# Fitting a minibinder to a strand and helix of a thioredoxin-related protein

A surface that mixes exposed backbone, aromatic rings and charges makes competing demands on a binder, because covering its nonpolar parts also takes water away from the polar groups beside them. The thioredoxin-related protein of *Cruoricaptor ignavus* posed this problem at a site built mainly from a strand and a neighbouring helix.

Target sequence: MQRSTFFIIQLIFFSVFTFKAQELNPVPQKVFADKAQAHQSKKTIILYFYTDWCSVCRIQKNVLKQSPELVEKLKEKAEFITMNAEAHKEAVTVMGKTYEYIPNGSSGLHELAYEFSAEQQVYPLWVFIDPSTGKWSRYEGLLKTEDLEYILKANP

Starting binder, 63 residues: MTLEEQIELAREDGVRVRETEDGDRPTVYLDPDSDQFSRAKQALLPIAFERGASLVAADFDEQ

The binder's third strand paired with the backbone of target Arg138 and Glu140, while its second helix lay against target Tyr139 and the helix bearing Asp147, Tyr150 and Ile151. All structures and outcomes here were computed by a structure prediction model, and real binding may differ. Each round made one swap in the reference, the best design so far, and a swap was carried forward only if it ranked higher.

## The polar contacts

Round 1 changed binder Gln42 to Tyr, in the second helix, where the glutamine had hydrogen-bonded to target Asp147. The variant ranked lower. The tyrosine rested against target Tyr150 and made no bond to Asp147, which suggested that contact between the rings was a poor substitute for the fit of the smaller amide.

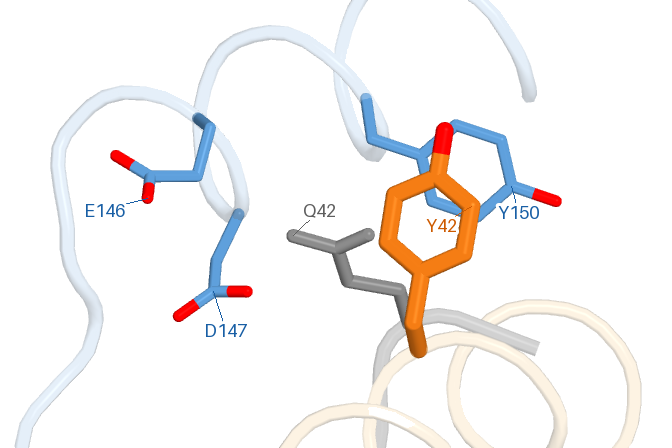
Binder Gln42 (gray) to Tyr (orange), with target Glu146, Asp147 and Tyr150 in blue. Here and below, any dashes link polar atoms that lie close in one sampled model; the text goes by what most predictions agree on, which may be fewer bonds.

Round 2 swapped Asp22 to Val in a binder loop, replacing a salt-bridge partner of target Arg138. Predicted binding was essentially unchanged, and Asp22 stayed. Valine found no lasting contact with the target, so the ion pair had probably been worth little, as is common where water competes for the charges.

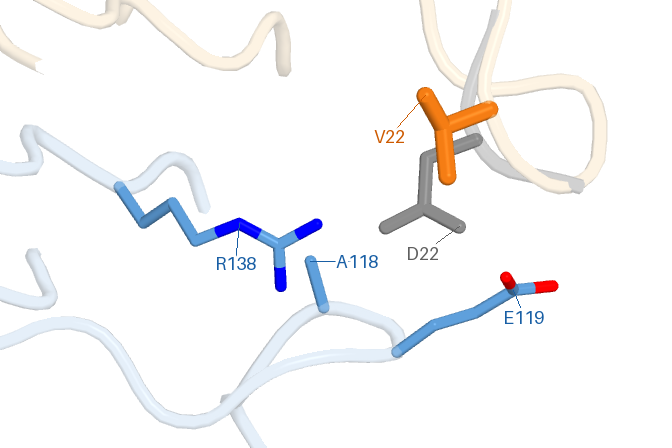
Binder Asp22 to Val, with target Ala118, Glu119 and Arg138.

In round 3, Glu50 to Arg reversed the charge of a binder helix residue that had a backbone hydrogen bond with target Lys135. The swap was predicted to be neutral and was not kept. Arginine only grazed Lys135, while binder Gln42 gained contact with target Tyr150, changes that may have offset each other.

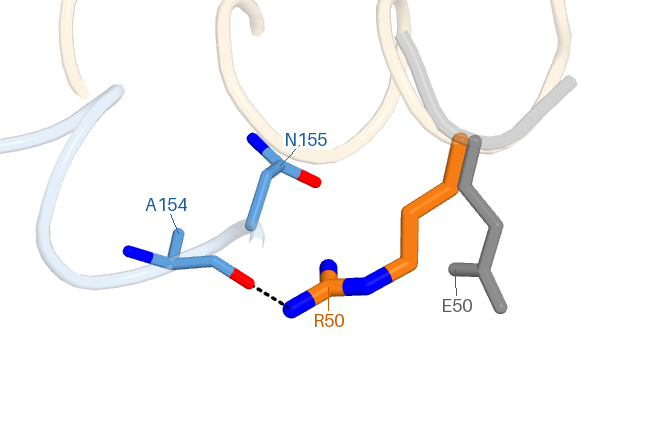
Binder Glu50 to Arg, with target Ala154 and Asn155.

## The surface around target Tyr139

Round 4 changed Ala57 to Ile in the binder's third strand, at a residue whose backbone bonded to that of target Glu140. Predicted binding was reduced. The variant could not be placed reliably on the target, so it was only an inference that a branched side chain crowded the paired strands.

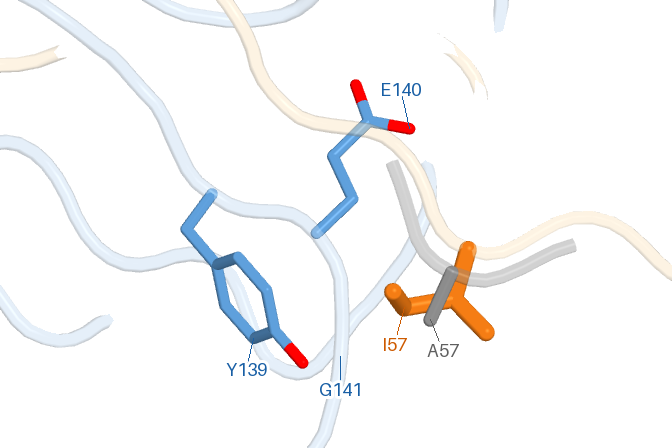
Binder Ala57 to Ile, with target Tyr139, Glu140 and Gly141.

Round 5 took binder Leu45 to Lys, at a helix position that had nestled against target Tyr139 and Ile151. This was predicted to be severely damaging. No dependable arrangement of the complex emerged. A likely cause was the cost of drawing a charged amine out of water and setting it between an aromatic ring and an aliphatic side chain.

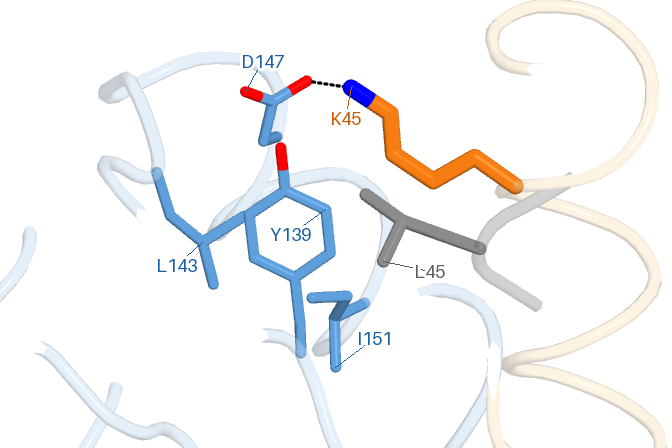
Binder Leu45 to Lys, with target Tyr139, Leu143, Asp147 and Ile151.

One helical turn away, round 6 swapped binder Lys41 to Tyr. The lysine had lain against target Tyr139 and Asp147, forming a salt bridge with the latter. The variant was a much poorer predicted binder. Its position on the target was uncertain, but a long, rigid ring may not have fitted where a flexible chain had.

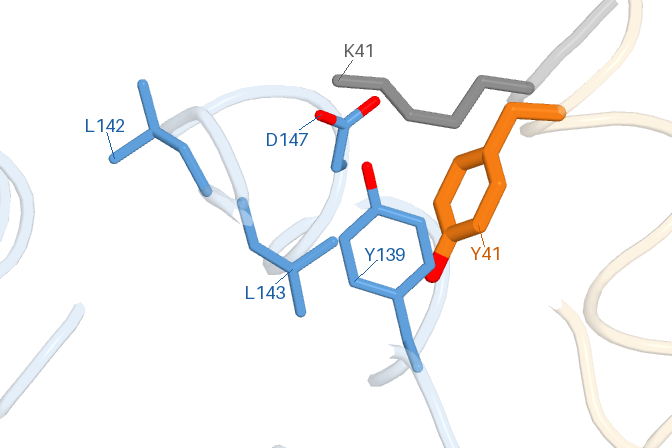
Binder Lys41 to Tyr, with target Tyr139, Leu142, Leu143 and Asp147.

Round 7 changed Leu55 to Trp in the binder strand. Leucine had touched target Tyr139 while its backbone paired with Arg138 and Glu140. The design ranked far lower. The model settled on no trustworthy complex, possibly because the indole was too bulky to let the strands approach within hydrogen-bonding distance.

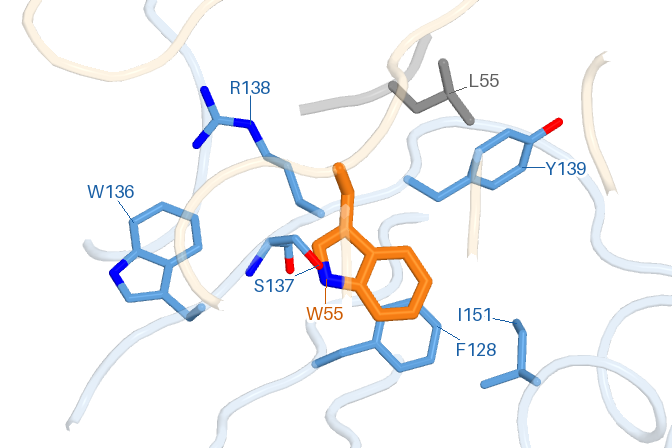
Binder Leu55 to Trp, laid onto the earlier design's pose, with target Phe128, Trp136 through Tyr139, and Ile151.

## The face of the binder helix

Round 8 swapped binder Gln42 to Arg, placing a positive charge where the amide had bonded to target Asp147. The swap was predicted to be tolerated, without clear gain, and the starting design remained the reference. Arginine leaned on target Tyr150 instead of pairing with the carboxylate. In this setting, the hydrogen bond was apparently replaceable.

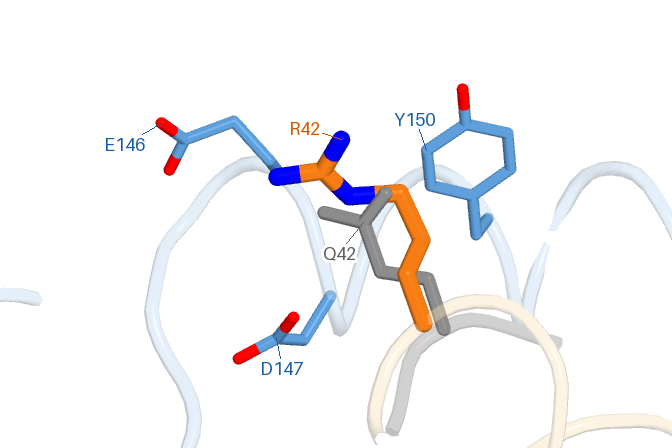
Binder Gln42 to Arg, with target Glu146, Asp147 and Tyr150.

In round 9, Phe37 to Gln replaced a ring on the binder helix that had only brushed target Tyr139. The change was predicted to be deleterious. It left the binder without a well-defined placement, a result that so faint an original contact did not explain.

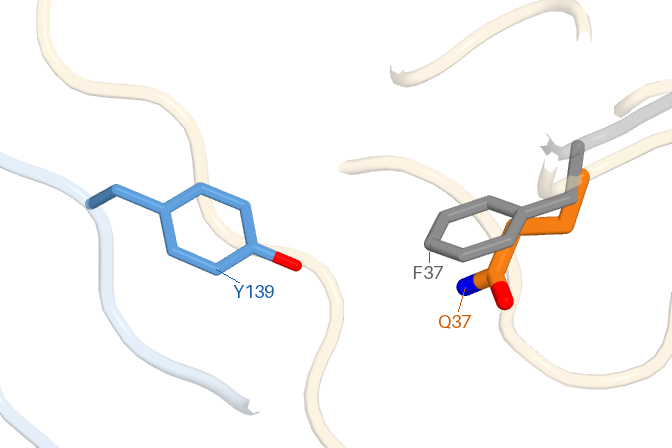
Binder Phe37 to Gln, with target Tyr139.

Round 10 changed binder Lys41 to Ile, at the position that touched target Tyr139 and formed an ion pair with Asp147. Predicted binding was greatly improved, and the variant became the reference. Isoleucine kept the Tyr139 contact and gave up Asp147. Elsewhere, binder Gln42 took over from Pro46 against target Tyr150, and binder Phe49 exchanged target Asn155 for Ile129 and Asp130. A compact hydrocarbon probably covered Tyr139 without the cost of desolvating lysine or accommodating tyrosine.

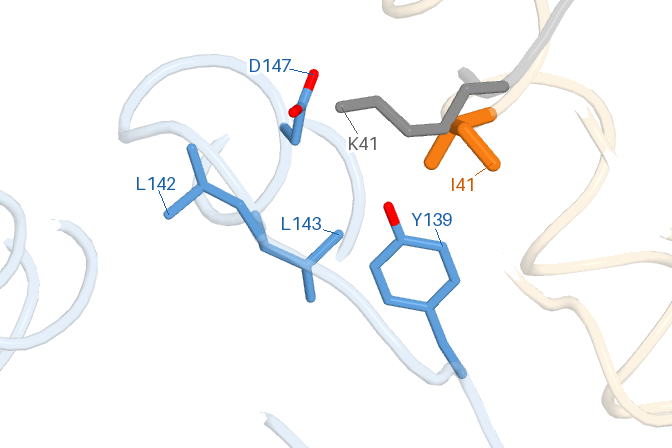
Binder Lys41 to Ile, with target Tyr139, Leu142, Leu143 and Asp147.

With Ile41 in place, round 11 repeated binder Gln42 to Arg. The glutamine now touched target Tyr150 and Asp147 and still hydrogen-bonded to the latter. The variant ranked far lower. Arginine touched both residues and even formed a salt bridge with Asp147, so the contacts offered no explanation. A swap tolerated beside Lys41 had become costly beside Ile41.

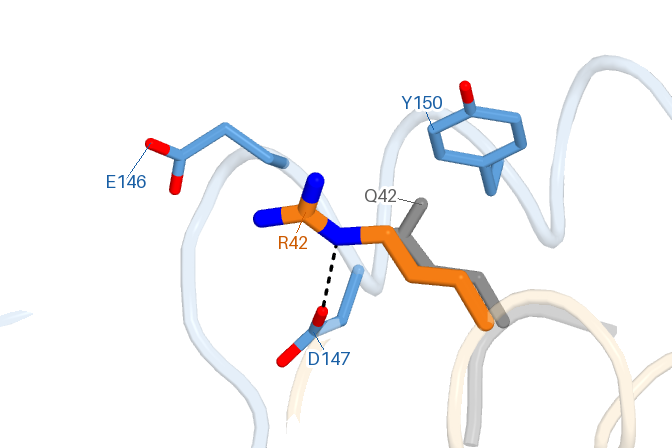
Binder Gln42 to Arg, with target Glu146, Asp147 and Tyr150.

Round 12 took binder Gln42 to Trp, replacing the same amide beside target Asp147 and Tyr150. Predicted binding was sharply reduced. The complex could not be modelled with confidence, and the large ring system may simply have lacked room between the two helices.

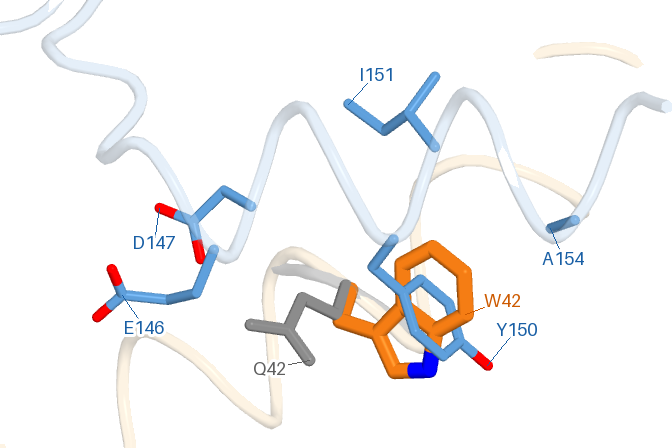
Binder Gln42 to Trp, laid onto the earlier design's pose, with target Asp147, Tyr150, Ile151 and Ala154.

Round 13 swapped Phe49 to Tyr farther along the binder helix, where the ring had contacted target Thr44, Phe128, Ile129 and Asp130. The swap was predicted to be beneficial and joined Ile41 in the reference. Tyrosine preserved those contacts and added hydrogen bonds to target Thr44 and the backbone of Asp130. Its hydroxyl plausibly satisfied polar groups bordering a patch that the ring already fitted.

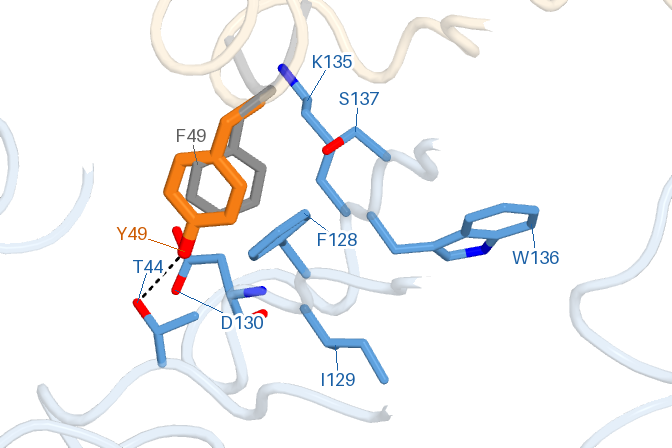
Binder Phe49 to Tyr, with target Thr44, Phe128, Ile129 and Asp130.

Round 14 changed binder Ile41 to Lys, putting the original residue where isoleucine had met target Tyr139. The result was a poorer predicted binder. Lysine recovered its salt bridge with target Asp147, but binder Gln42 no longer lay closely against that aspartate. The two side chains may have competed for one partner.

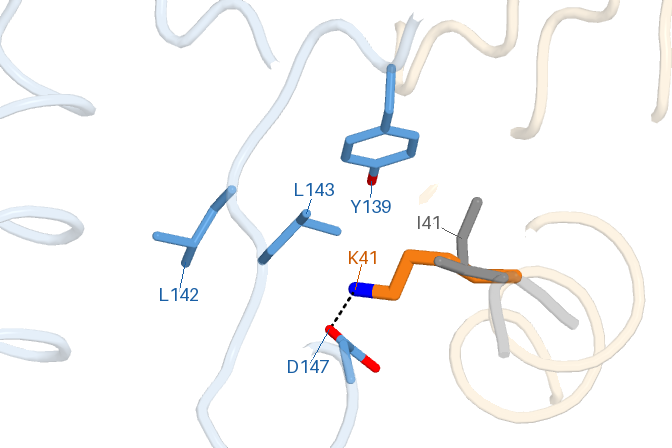
Binder Ile41 to Lys, with target Tyr139, Leu142, Leu143 and Asp147.

## The binder strand and its adjoining loop

In round 15, Ser54 to Thr added a methyl group to a binder strand residue that touched and hydrogen-bonded to target Arg138. This was predicted to be strongly deleterious. Threonine kept those interactions and reached target Glu140, but binder Asp22, Arg25 and Gln42 lost their polar links to target Arg138, Trp136 and Asp147, respectively. Binder Phe37 and Ser38 gained contacts on the target helix. The extra branch seemed to alter the fit well beyond its own position.

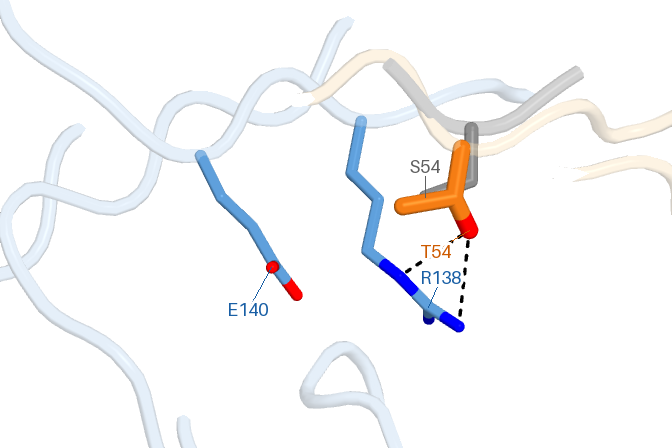
Binder Ser54 to Thr, with target Arg138 and Glu140.

Round 16 swapped Gly52 to Glu in the binder loop between helix and strand, where glycine had scarcely reached target Lys135, Trp136 and Ser137. The variant ranked higher and became the reference, retaining Ile41 and Tyr49. Glutamate lay against Lys135, and added surface and complementary charge may both have helped, although no salt bridge appeared there.

The gain could also have arisen elsewhere. Binder Ser38 bonded to target Asp147, binder Leu45 reached target Leu143, and binder Asp24 replaced Asp22 as the partner of target Arg138. Binder Tyr49, meanwhile, lost its hold on target Thr44.

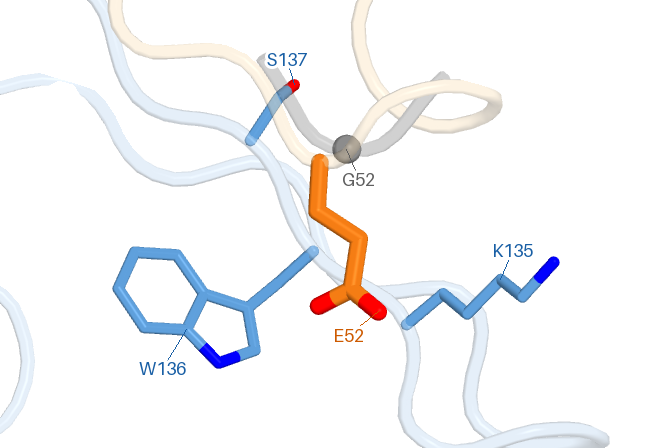
Binder Gly52 to Glu, with target Lys135, Trp136 and Ser137.

## The positions facing target Asp147

Round 17 applied binder Ile41 to Lys to this reference, in which isoleucine still rested on target Tyr139. Predicted binding was greatly reduced. The salt bridge to target Asp147 returned, but that aspartate lost its hydrogen bond from binder Ser38 and its close fit with binder Gln42. Lysine again appeared to obtain its ion pair at the expense of its neighbours.

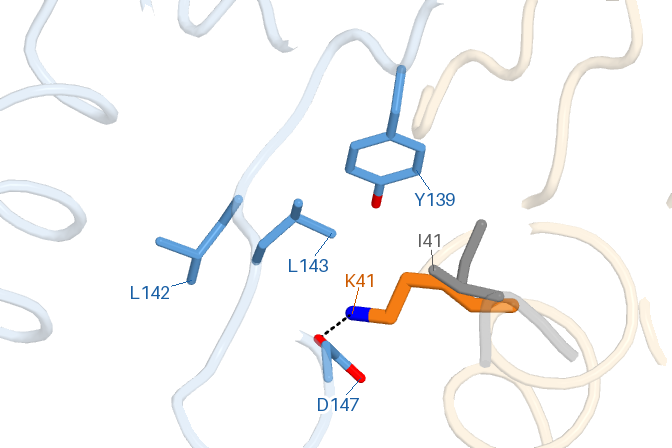
Binder Ile41 to Lys, with target Tyr139, Leu142, Leu143 and Asp147.

Round 18 changed binder Gln42 to Tyr, replacing the amide that bonded to target Asp147 and lay against Tyr150. The swap was predicted to be highly damaging. Tyrosine contacted target Tyr150 and Ala154, and the binder shifted, detaching its Asp24 and Arg25 from target Arg138 and Trp136. Accommodating the ring probably required this movement, and new contacts with target Lys144 and Asp147 did not compensate.

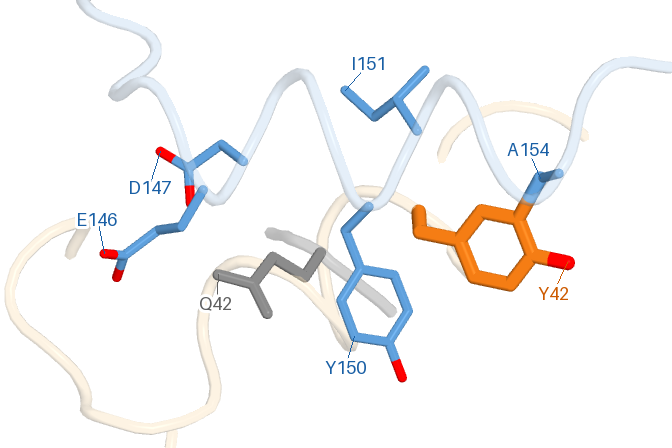
Binder Gln42 to Tyr, with target Asp147, Tyr150, Ile151 and Ala154.

Round 19 swapped binder Gln42 to Met, setting a nonpolar chain of similar size where glutamine had met target Asp147 and Tyr150. This design ranked far lower. Methionine settled against target Tyr150 and Ala154, while binder Leu45 lost target Tyr139 and Leu143, and binder Pro46 lost Ala154. Bulk alone therefore seemed unlikely to explain the preference for glutamine, whose shape and polarity together may have helped to seat the helix.

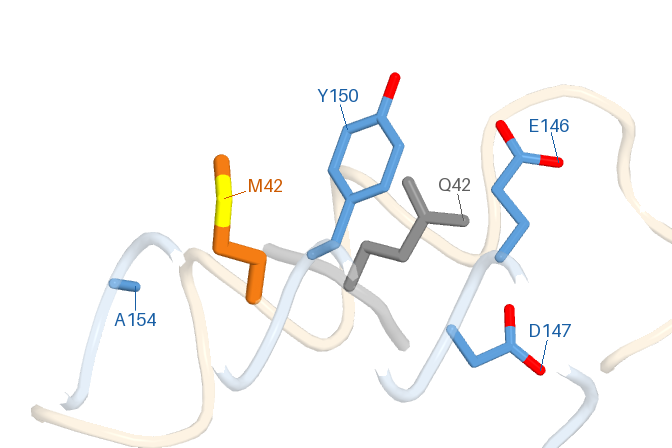
Binder Gln42 to Met, with target Glu146, Asp147, Tyr150 and Ala154.

## The interface as a whole

The best design came from round 16 and combined Lys41 to Ile, Phe49 to Tyr and Gly52 to Glu. It was a far better predicted binder than the start, and its interface was modelled with confidence.

Final binder sequence: MTLEEQIELAREDGVRVRETEDGDRPTVYLDPDSDQFSRAIQALLPIAYEREASLVAADFDEQ

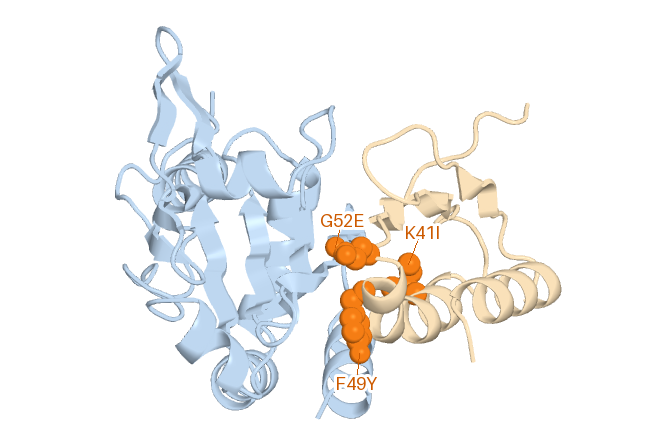
The final complex, with the target in pale blue, the binder in pale orange and the side chains that differ from the start as orange spheres.

The predictions favored a binder that paired its backbone with target Arg138 and Glu140 and covered the surface around target Tyr139 with nonpolar side chains. On the binder helix, this meant compact aliphatic residues, Ile41 and Leu45, together with the ring of Phe37. Target Asp147 was best served by neutral hydrogen-bonding partners, binder Ser38 and Gln42, and once Ile41 was present every replacement tried for Gln42 ranked far lower. Near target Lys135, the model preferred glutamate at binder position 52. It also preferred tyrosine at 49, although that ring was not among the steady contacts of the final complex.

The changes to avoid, by the same predictions, were lysine at binder position 41 or 45, aromatic rings at 41 or 42, and extra bulk at Ser54, Leu55 or Ala57 along the paired strand. Salt bridges to target Asp147 from position 41 or 42 were not worth seeking, since the designs that made them ranked below their counterparts with uncharged isoleucine and glutamine.